The target is a bacterial antibiotic biosynthesis monooxygenase, possibly a single domain of the full protein. The site of interest spans two helical stretches and their neighbouring loops.

Target sequence: MIRRVWHGWTAAAQADAYERLLRERIFPGIRARGLAGLRGLECWRRRTDGGEVEFVTVMAFDGMEAVAEFTGGDPARSVVPEAARALLARFDERSVHYESVIAEE

Starting minibinder, 89 residues: SKEFLRRLQAMHNQSAKTLDKAGLTKEERIVAADVFYGGNVPPDYLEPAKAKLSEEEQKKAIERFREVMFELAKEYLGEEEARKWFYLN

Predicted structure:
Amino acid sequence: MIRRVWHGWTAAAQADAYERLLRERIFPGIRARGLAGLRGLECWRRRTDGGEVEFVTVMAFDGMEAVAEFTGGDPARSVVPEAARALLARFDERSVHYESVIAEE
Amino acid sequence: SKEFLRRLQAMHNQSAKTLDKAGLTKEERIVAADVFYGGNVPPDYLEPAKAKLSEEEQKKAIERFREVMFELAKEYLGEEEARKWFYLN
Repeated sequence: MIRRVWHGWTAAAQADAYERLLRERIFPGIRARGLAGLRGLECWRRRTDGGEVEFVTVMAFDGMEAVAEFTGGDPARSVVPEAARALLARFDERSVHYESVIAEE
Repeated sequence: SKEFLRRLQAMHNQSAKTLDKAGLTKEERIVAADVFYGGNVPPDYLEPAKAKLSEEEQKKAIERFREVMFELAKEYLGEEEARKWFYLN
């Protein structure tokens, strides 16, 4: 199991709009693609000491082949739609992949 | 409302299976989902899928995708909310 991790940050005023975009457009669009090796989608948020809101998206894939299907090429390249770029102050240009070695299901 | 969000998530969890049963191909789903959800597919991945479809095939895929998703939305959200949700997309 591979965990694909990505970070994005918004100004506090944009955080709720960005969360809605993820819930109503971005995550649904990913699900509608029917990616066979995609096992999970989740997003976490926190307020940072600087006042920005940090978002972490974690995608669960069967393996790196499934990640490459999602990205269509370089698996490390982040997938950040134009609408997301309009709300984000900054974000990871590259996503990081972890092998799940301990998980309590 | 919390209940509405739960129903909306349940609907989207069924979307890929429902679209597959309706006969949409992988390329058709990619192209139509990009249109329906406002440009979520990166160009490097969208353009090859579009290249496999004629303009007419793309238009039919988009129309069919909307029809399938509208029926699914009526099932999960009720007709009134489904119409509102589709009007916003």

One part of the site runs from target R23 to G34, where charged side chains surround the small residues P28, G29 and A32. The other includes E69 to G73, R77, V79 and P81. All structures and outcomes here come from computational prediction, not from measurement. Each trial mutates the binder and is compared with the reference, the best design up to that point.

## Trial 1: L5P

Binder L5, in helix 1, rests against target R23. Does the L5P variant show enhanced predicted affinity over the reference?

Result: No, comparable. Proline still touches R23. Binder R29 gains a hydrogen bond to the backbone of target A32, while binder N40 loses its contacts with target R25 and I26. Proline may be tolerated because it sits so near the start of the helix.

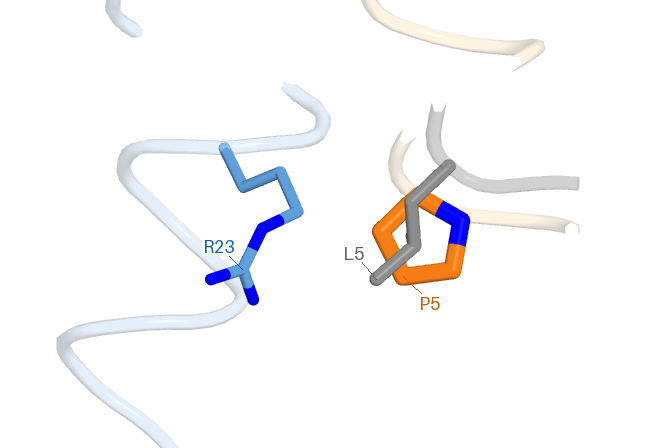
L5P beside target R23, with the old side chain in gray, the new one in orange and the target in blue. In every panel, a dashed line is a polar contact in that particular model; only those that persist from model to model count as bonds in the text.

## Trial 2: Y37D

Binder Y37, in helix 2, lies across target R25, P28 and G29, and its backbone hydrogen-bonds to R25. Is Y37D predicted to be a stronger binder than the reference?

Result: No, far weaker, with no reliable placement on the target. A short, charged aspartate probably cannot cover this surface as an aromatic ring does.

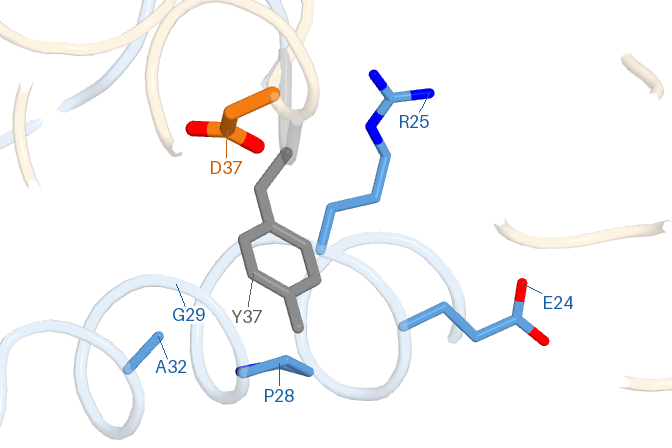
Y37D laid onto the reference pose, with target E24, R25, P28, G29 and A32.

## Trial 3: Y37F

Y37F keeps the ring that lies over target R25, P28 and G29 and removes its hydroxyl. Compared with the reference, has modelled binding improved?

Result: No, it has declined, and the pose is uncertain. The hydroxyl may help in this sequence context, though the contacts do not show how.

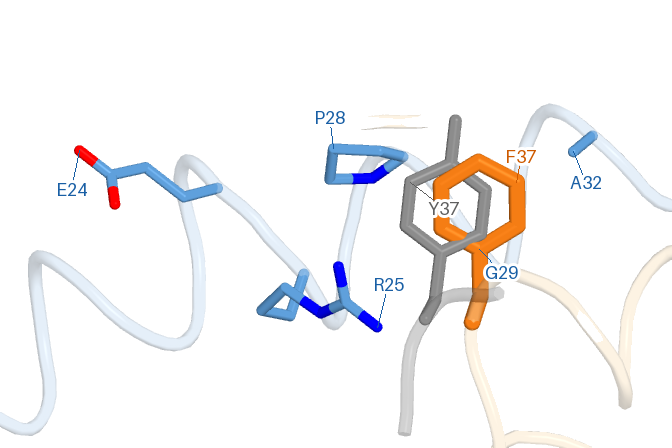
Y37F with target E24, R25, P28, G29 and A32.

## Trial 4: A33Q

Binder A33, in helix 2, grazes target G29 and A32. If A33Q were built, would it be expected to beat the reference at binding?

Result: Probably not; it would fall far short. No dependable pose emerges. The helices likely approach too closely here to admit glutamine.

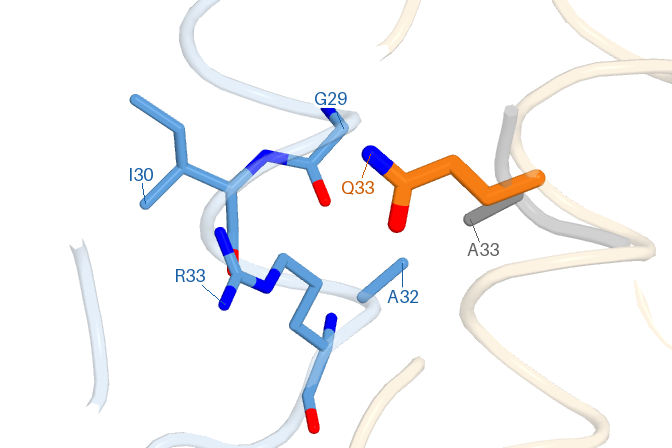
A33Q laid onto the reference pose, with target G29, I30, A32 and R33.

## Trial 5: L8P

Binder L8, in helix 1, only brushes target E24. True or false: L8P strengthens predicted binding.

Result: False; predicted binding gets weaker, and the binder's position is unclear. Proline lacks the backbone amide hydrogen that a helix uses, so it may distort helix 1 this far in.

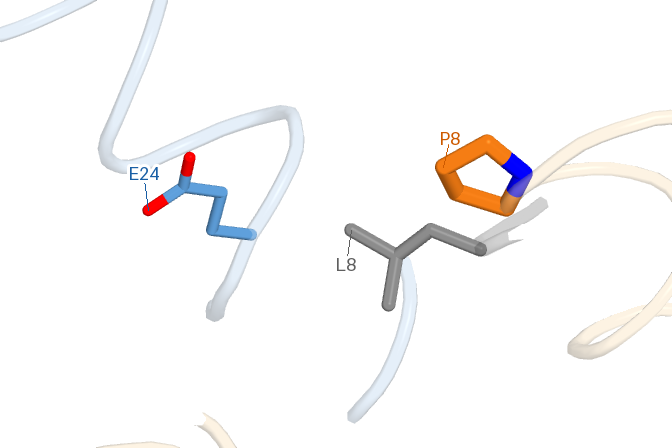
L8P with target E24.

## Trial 6: H12Y

Binder H12, in helix 1, sits against target P28. Does H12Y show enhanced computed affinity over the reference?

Result: No, diminished, and the complex cannot be modelled with confidence. The larger tyrosine may fit poorly beside P28.

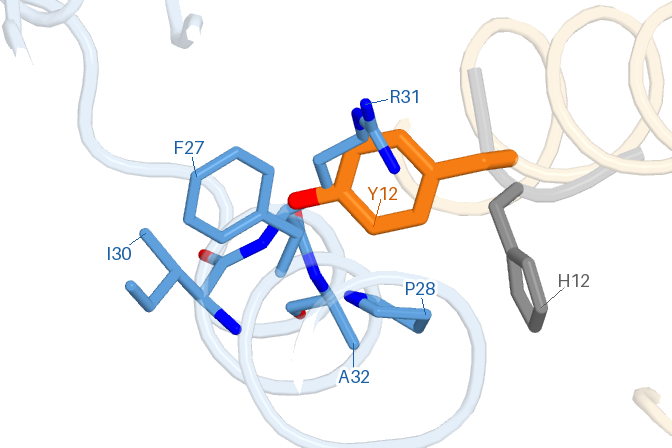
H12Y laid onto the reference pose, with target F27, P28, I30, R31 and A32.

## Trial 7: Q9W

Binder Q9, in helix 1, makes glancing contact with target R31. Is Q9W predicted to be a stronger binder than the reference?

Result: No, weaker, with no settled pose. Tryptophan can stack against arginine, but here its bulk may be hard to accommodate.

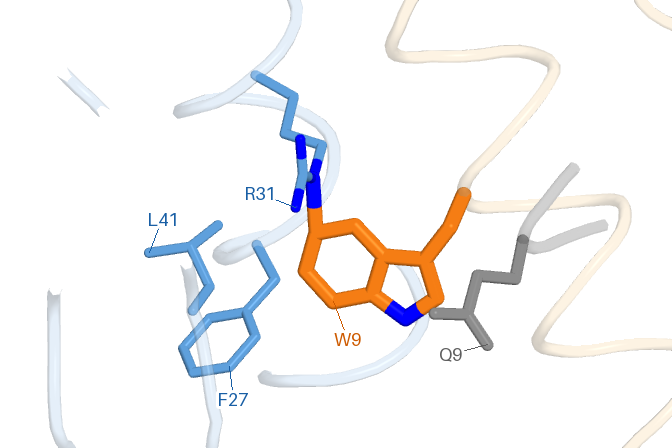
Q9W with target F27, R31 and L41.

## Trial 8: W85R

Binder W85, in helix 5, has no consistent contact with the target. Compared with the reference, does W85R have improved modelled binding?

Result: Yes, it has improved, and this variant becomes the reference. R85 forms a salt bridge with target E24. Binder H12 also gains contact with target R31, and binder L19 with target A32. The new charge pair probably anchors an edge of the interface.

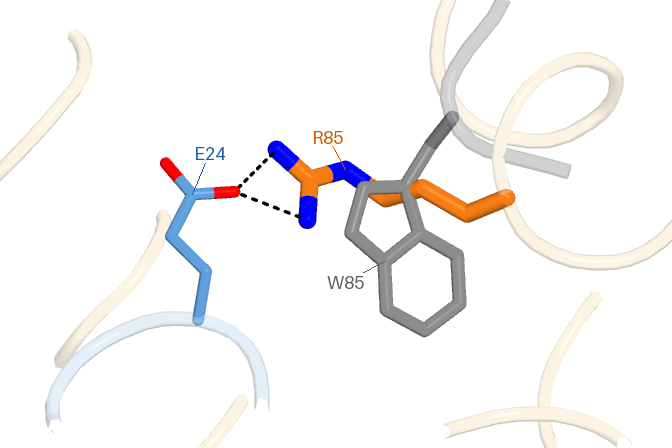
W85R with target E24.

## Trial 9: K26A

Binder K26, in helix 2, forms a salt bridge with target E69. If K26A were built, would it be expected to outperform the reference at binding?

Result: Probably not; it would fall short. Alanine makes no lasting target contact, and the lost charge pair is the likely cost.

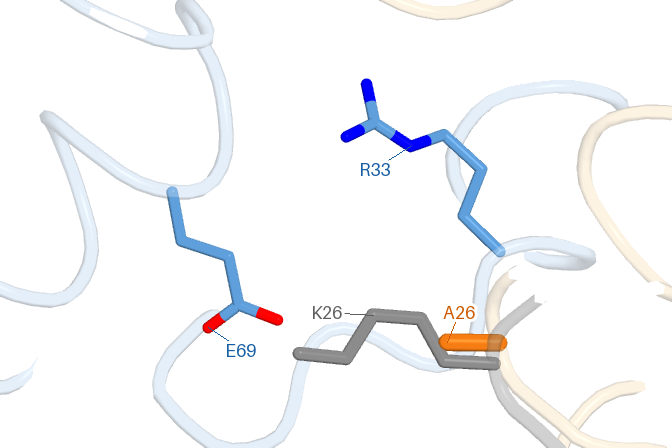
K26A with target R33 and E69.

## Trial 10: R29S

In the reference, binder R29 of helix 2 hydrogen-bonds to the backbone of target A32 and leans on target R33. True or false: R29S strengthens predicted binding.

Result: False; predicted binding gets much weaker, and no trustworthy pose remains. Arginine suits the exposed carbonyls at the end of a target helix, which serine is probably too short to reach.

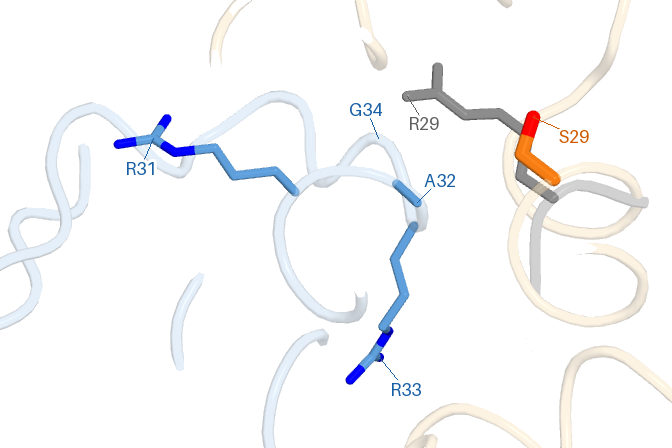
R29S laid onto the reference pose, with target R31, A32, R33 and G34.

## Trial 11: R85E

Binder R85, in helix 5, pairs with target E24. Does R85E show enhanced predicted affinity over the reference?

Result: No, diminished, with an uncertain pose. Glutamate removes the salt bridge and probably repels E24. Arginine outranks both tryptophan and glutamate here, which suggests that positive charge matters.

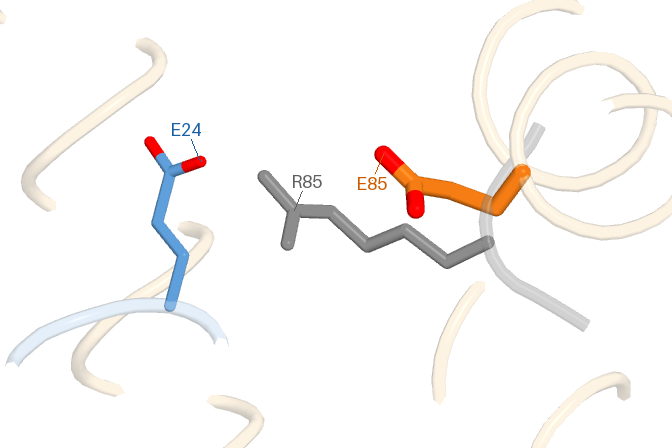
R85E with target E24.

## Trial 12: Y37F with R85

With R85 in the binder, Y37 still covers target R25, P28 and G29 and keeps its backbone hydrogen bond to R25. Is Y37F predicted to be a stronger binder than this reference?

Result: No, about equivalent, so tyrosine stays. F37 covers the same residues plus target A32, without the backbone hydrogen bond, and binder N13 gains a hydrogen bond to target R31. The same mutation ranks worse in trial 3, so its effect depends on context. Perhaps the R85 salt bridge makes the interface more forgiving.

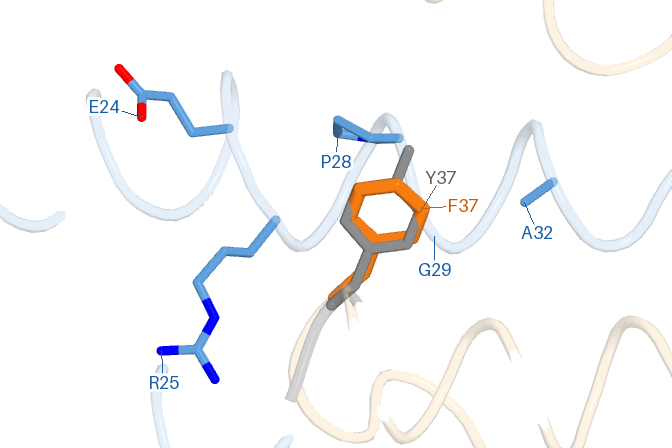
Y37F with target E24, R25, P28, G29 and A32.

## Trial 13: P48R

Binder P48, in helix 3, makes no regular contact with the target. Compared with the reference, does P48R have improved modelled binding?

Result: Yes, it has improved greatly, and this variant becomes the reference. R48 hydrogen-bonds to the backbone of target G72, despite lying near the like charge of target R77. Binder N13 gains a hydrogen bond to target R31, and the backbone of binder F36 bonds to target R25. Binder N40 shifts from target I26 to G29, while binder H12 loses contact with target R31.

Arginine's reach to the target loop is a plausible cause, and removing proline may also steady helix 3. This trial cannot separate those effects.

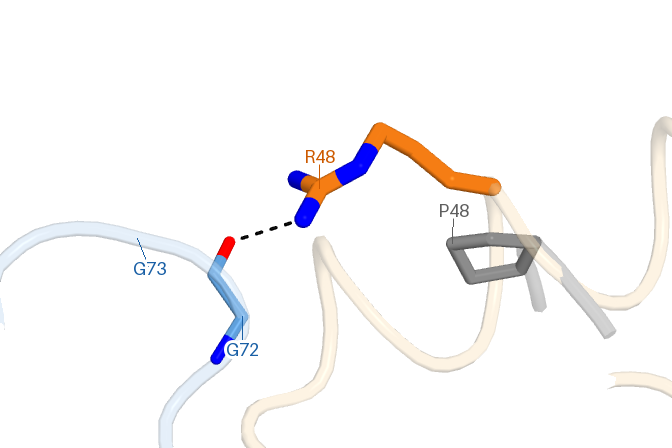
P48R with target G72 and G73.

## Trial 14: N13I

Binder N13, in helix 1, now hydrogen-bonds to target R31. If N13I were built, would it be expected to beat the reference at binding?

Result: Probably not; they would be about even, so asparagine stays. Isoleucine only skims R31. The lost hydrogen bond seems to be worth little, perhaps because water can replace it.

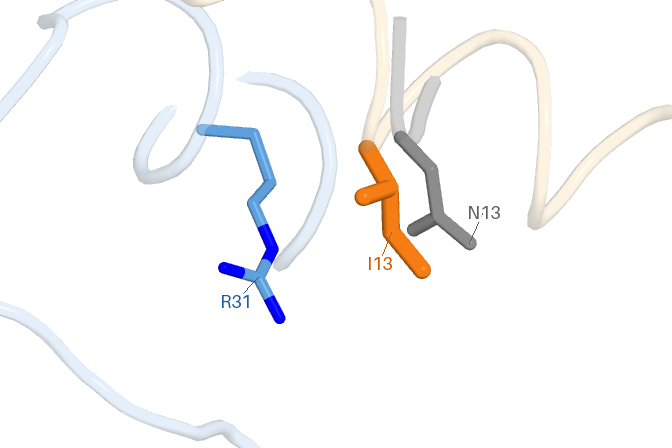
N13I with target R31.

## Trial 15: N40R

Binder N40, in the loop after helix 2, nestles against target G29, and its backbone hydrogen-bonds to target R33. True or false: N40R strengthens predicted binding.

Result: False; predicted binding gets much weaker. R40 touches target I26 and G29, but the backbone bond is gone. A long, positive side chain may displace the loop on this arginine-rich surface.

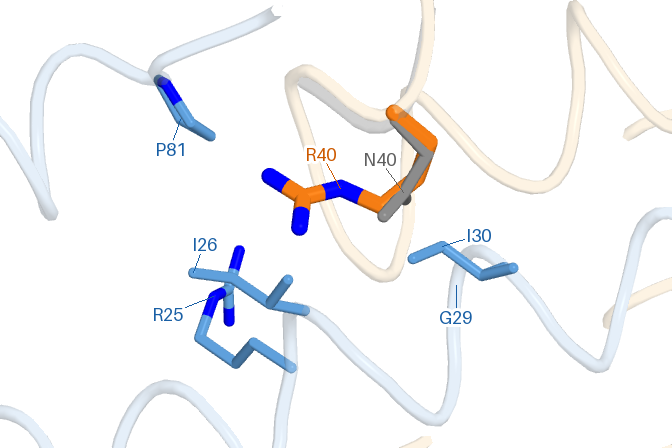
N40R with target R25, I26, G29, I30 and P81.

## Trial 16: D44M

Binder D44, in helix 3, forms a salt bridge with target R77. Does D44M show enhanced computed affinity over the reference?

Result: No, sharply diminished. Methionine merely grazes target G72. The backbone hydrogen bonds from binder F36 and N40 to the target disappear, as does the contact between binder P42 and target R77. The salt bridge probably helps position this whole region, and aspartate may also ease repulsion between binder R48 and target R77.

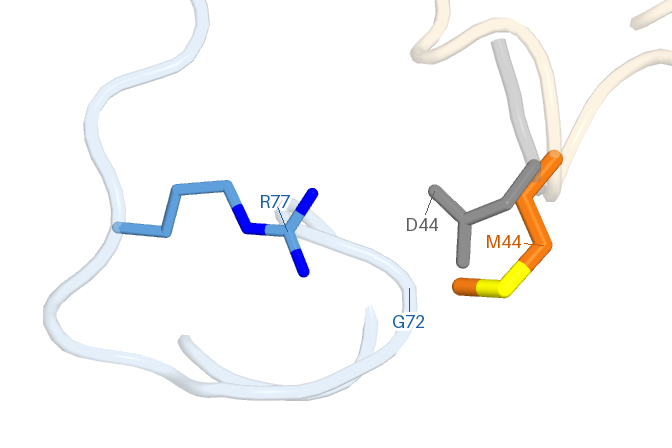
D44M with target G72 and R77.

## The best design

The highest-ranked design carries W85R and P48R. It is predicted to bind far better than the starting design, and its interface is modelled with confidence.

Final sequence: SKEFLRRLQAMHNQSAKTLDKAGLTKEERIVAADVFYGGNVPPDYLERAKAKLSEEEQKKAIERFREVMFELAKEYLGEEEARKRFYLN

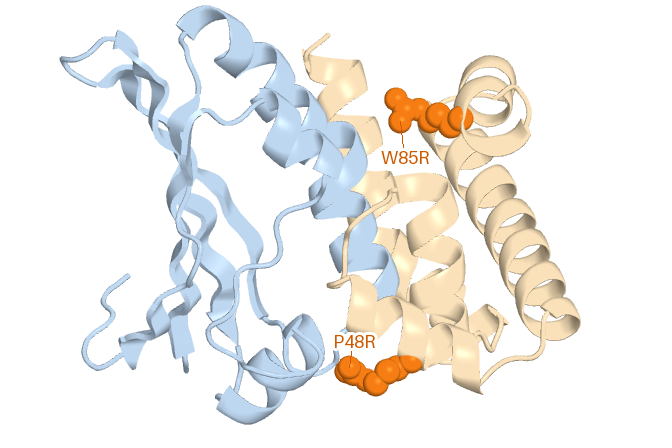
The final complex, with the target in pale blue, the binder in pale orange and the mutated side chains R48 and R85 as orange spheres.

## What this target wants

At the centre, the predictions favor a close fit against target P28, G29 and A32. That means an aromatic ring at binder position 37, with tyrosine the safer choice, a small residue at 33, and histidine over tyrosine at 12. In the adjoining binder loop, they prefer compact asparagine to arginine at 40.

Around that centre, they favor complementary charges: binder K26 for target E69, binder D44 for target R77, and binder R85 for target E24. They also favor arginines at binder positions 29 and 48, long enough to hydrogen-bond to the target backbone at A32 and G72.

Binder positions 5 and 13 tolerate the mutations tried. The predictions argue against removing or reversing the paired charges, shortening R29, adding bulk at 9, 12, 33 or 40, and placing aspartate at 37 or proline at 8.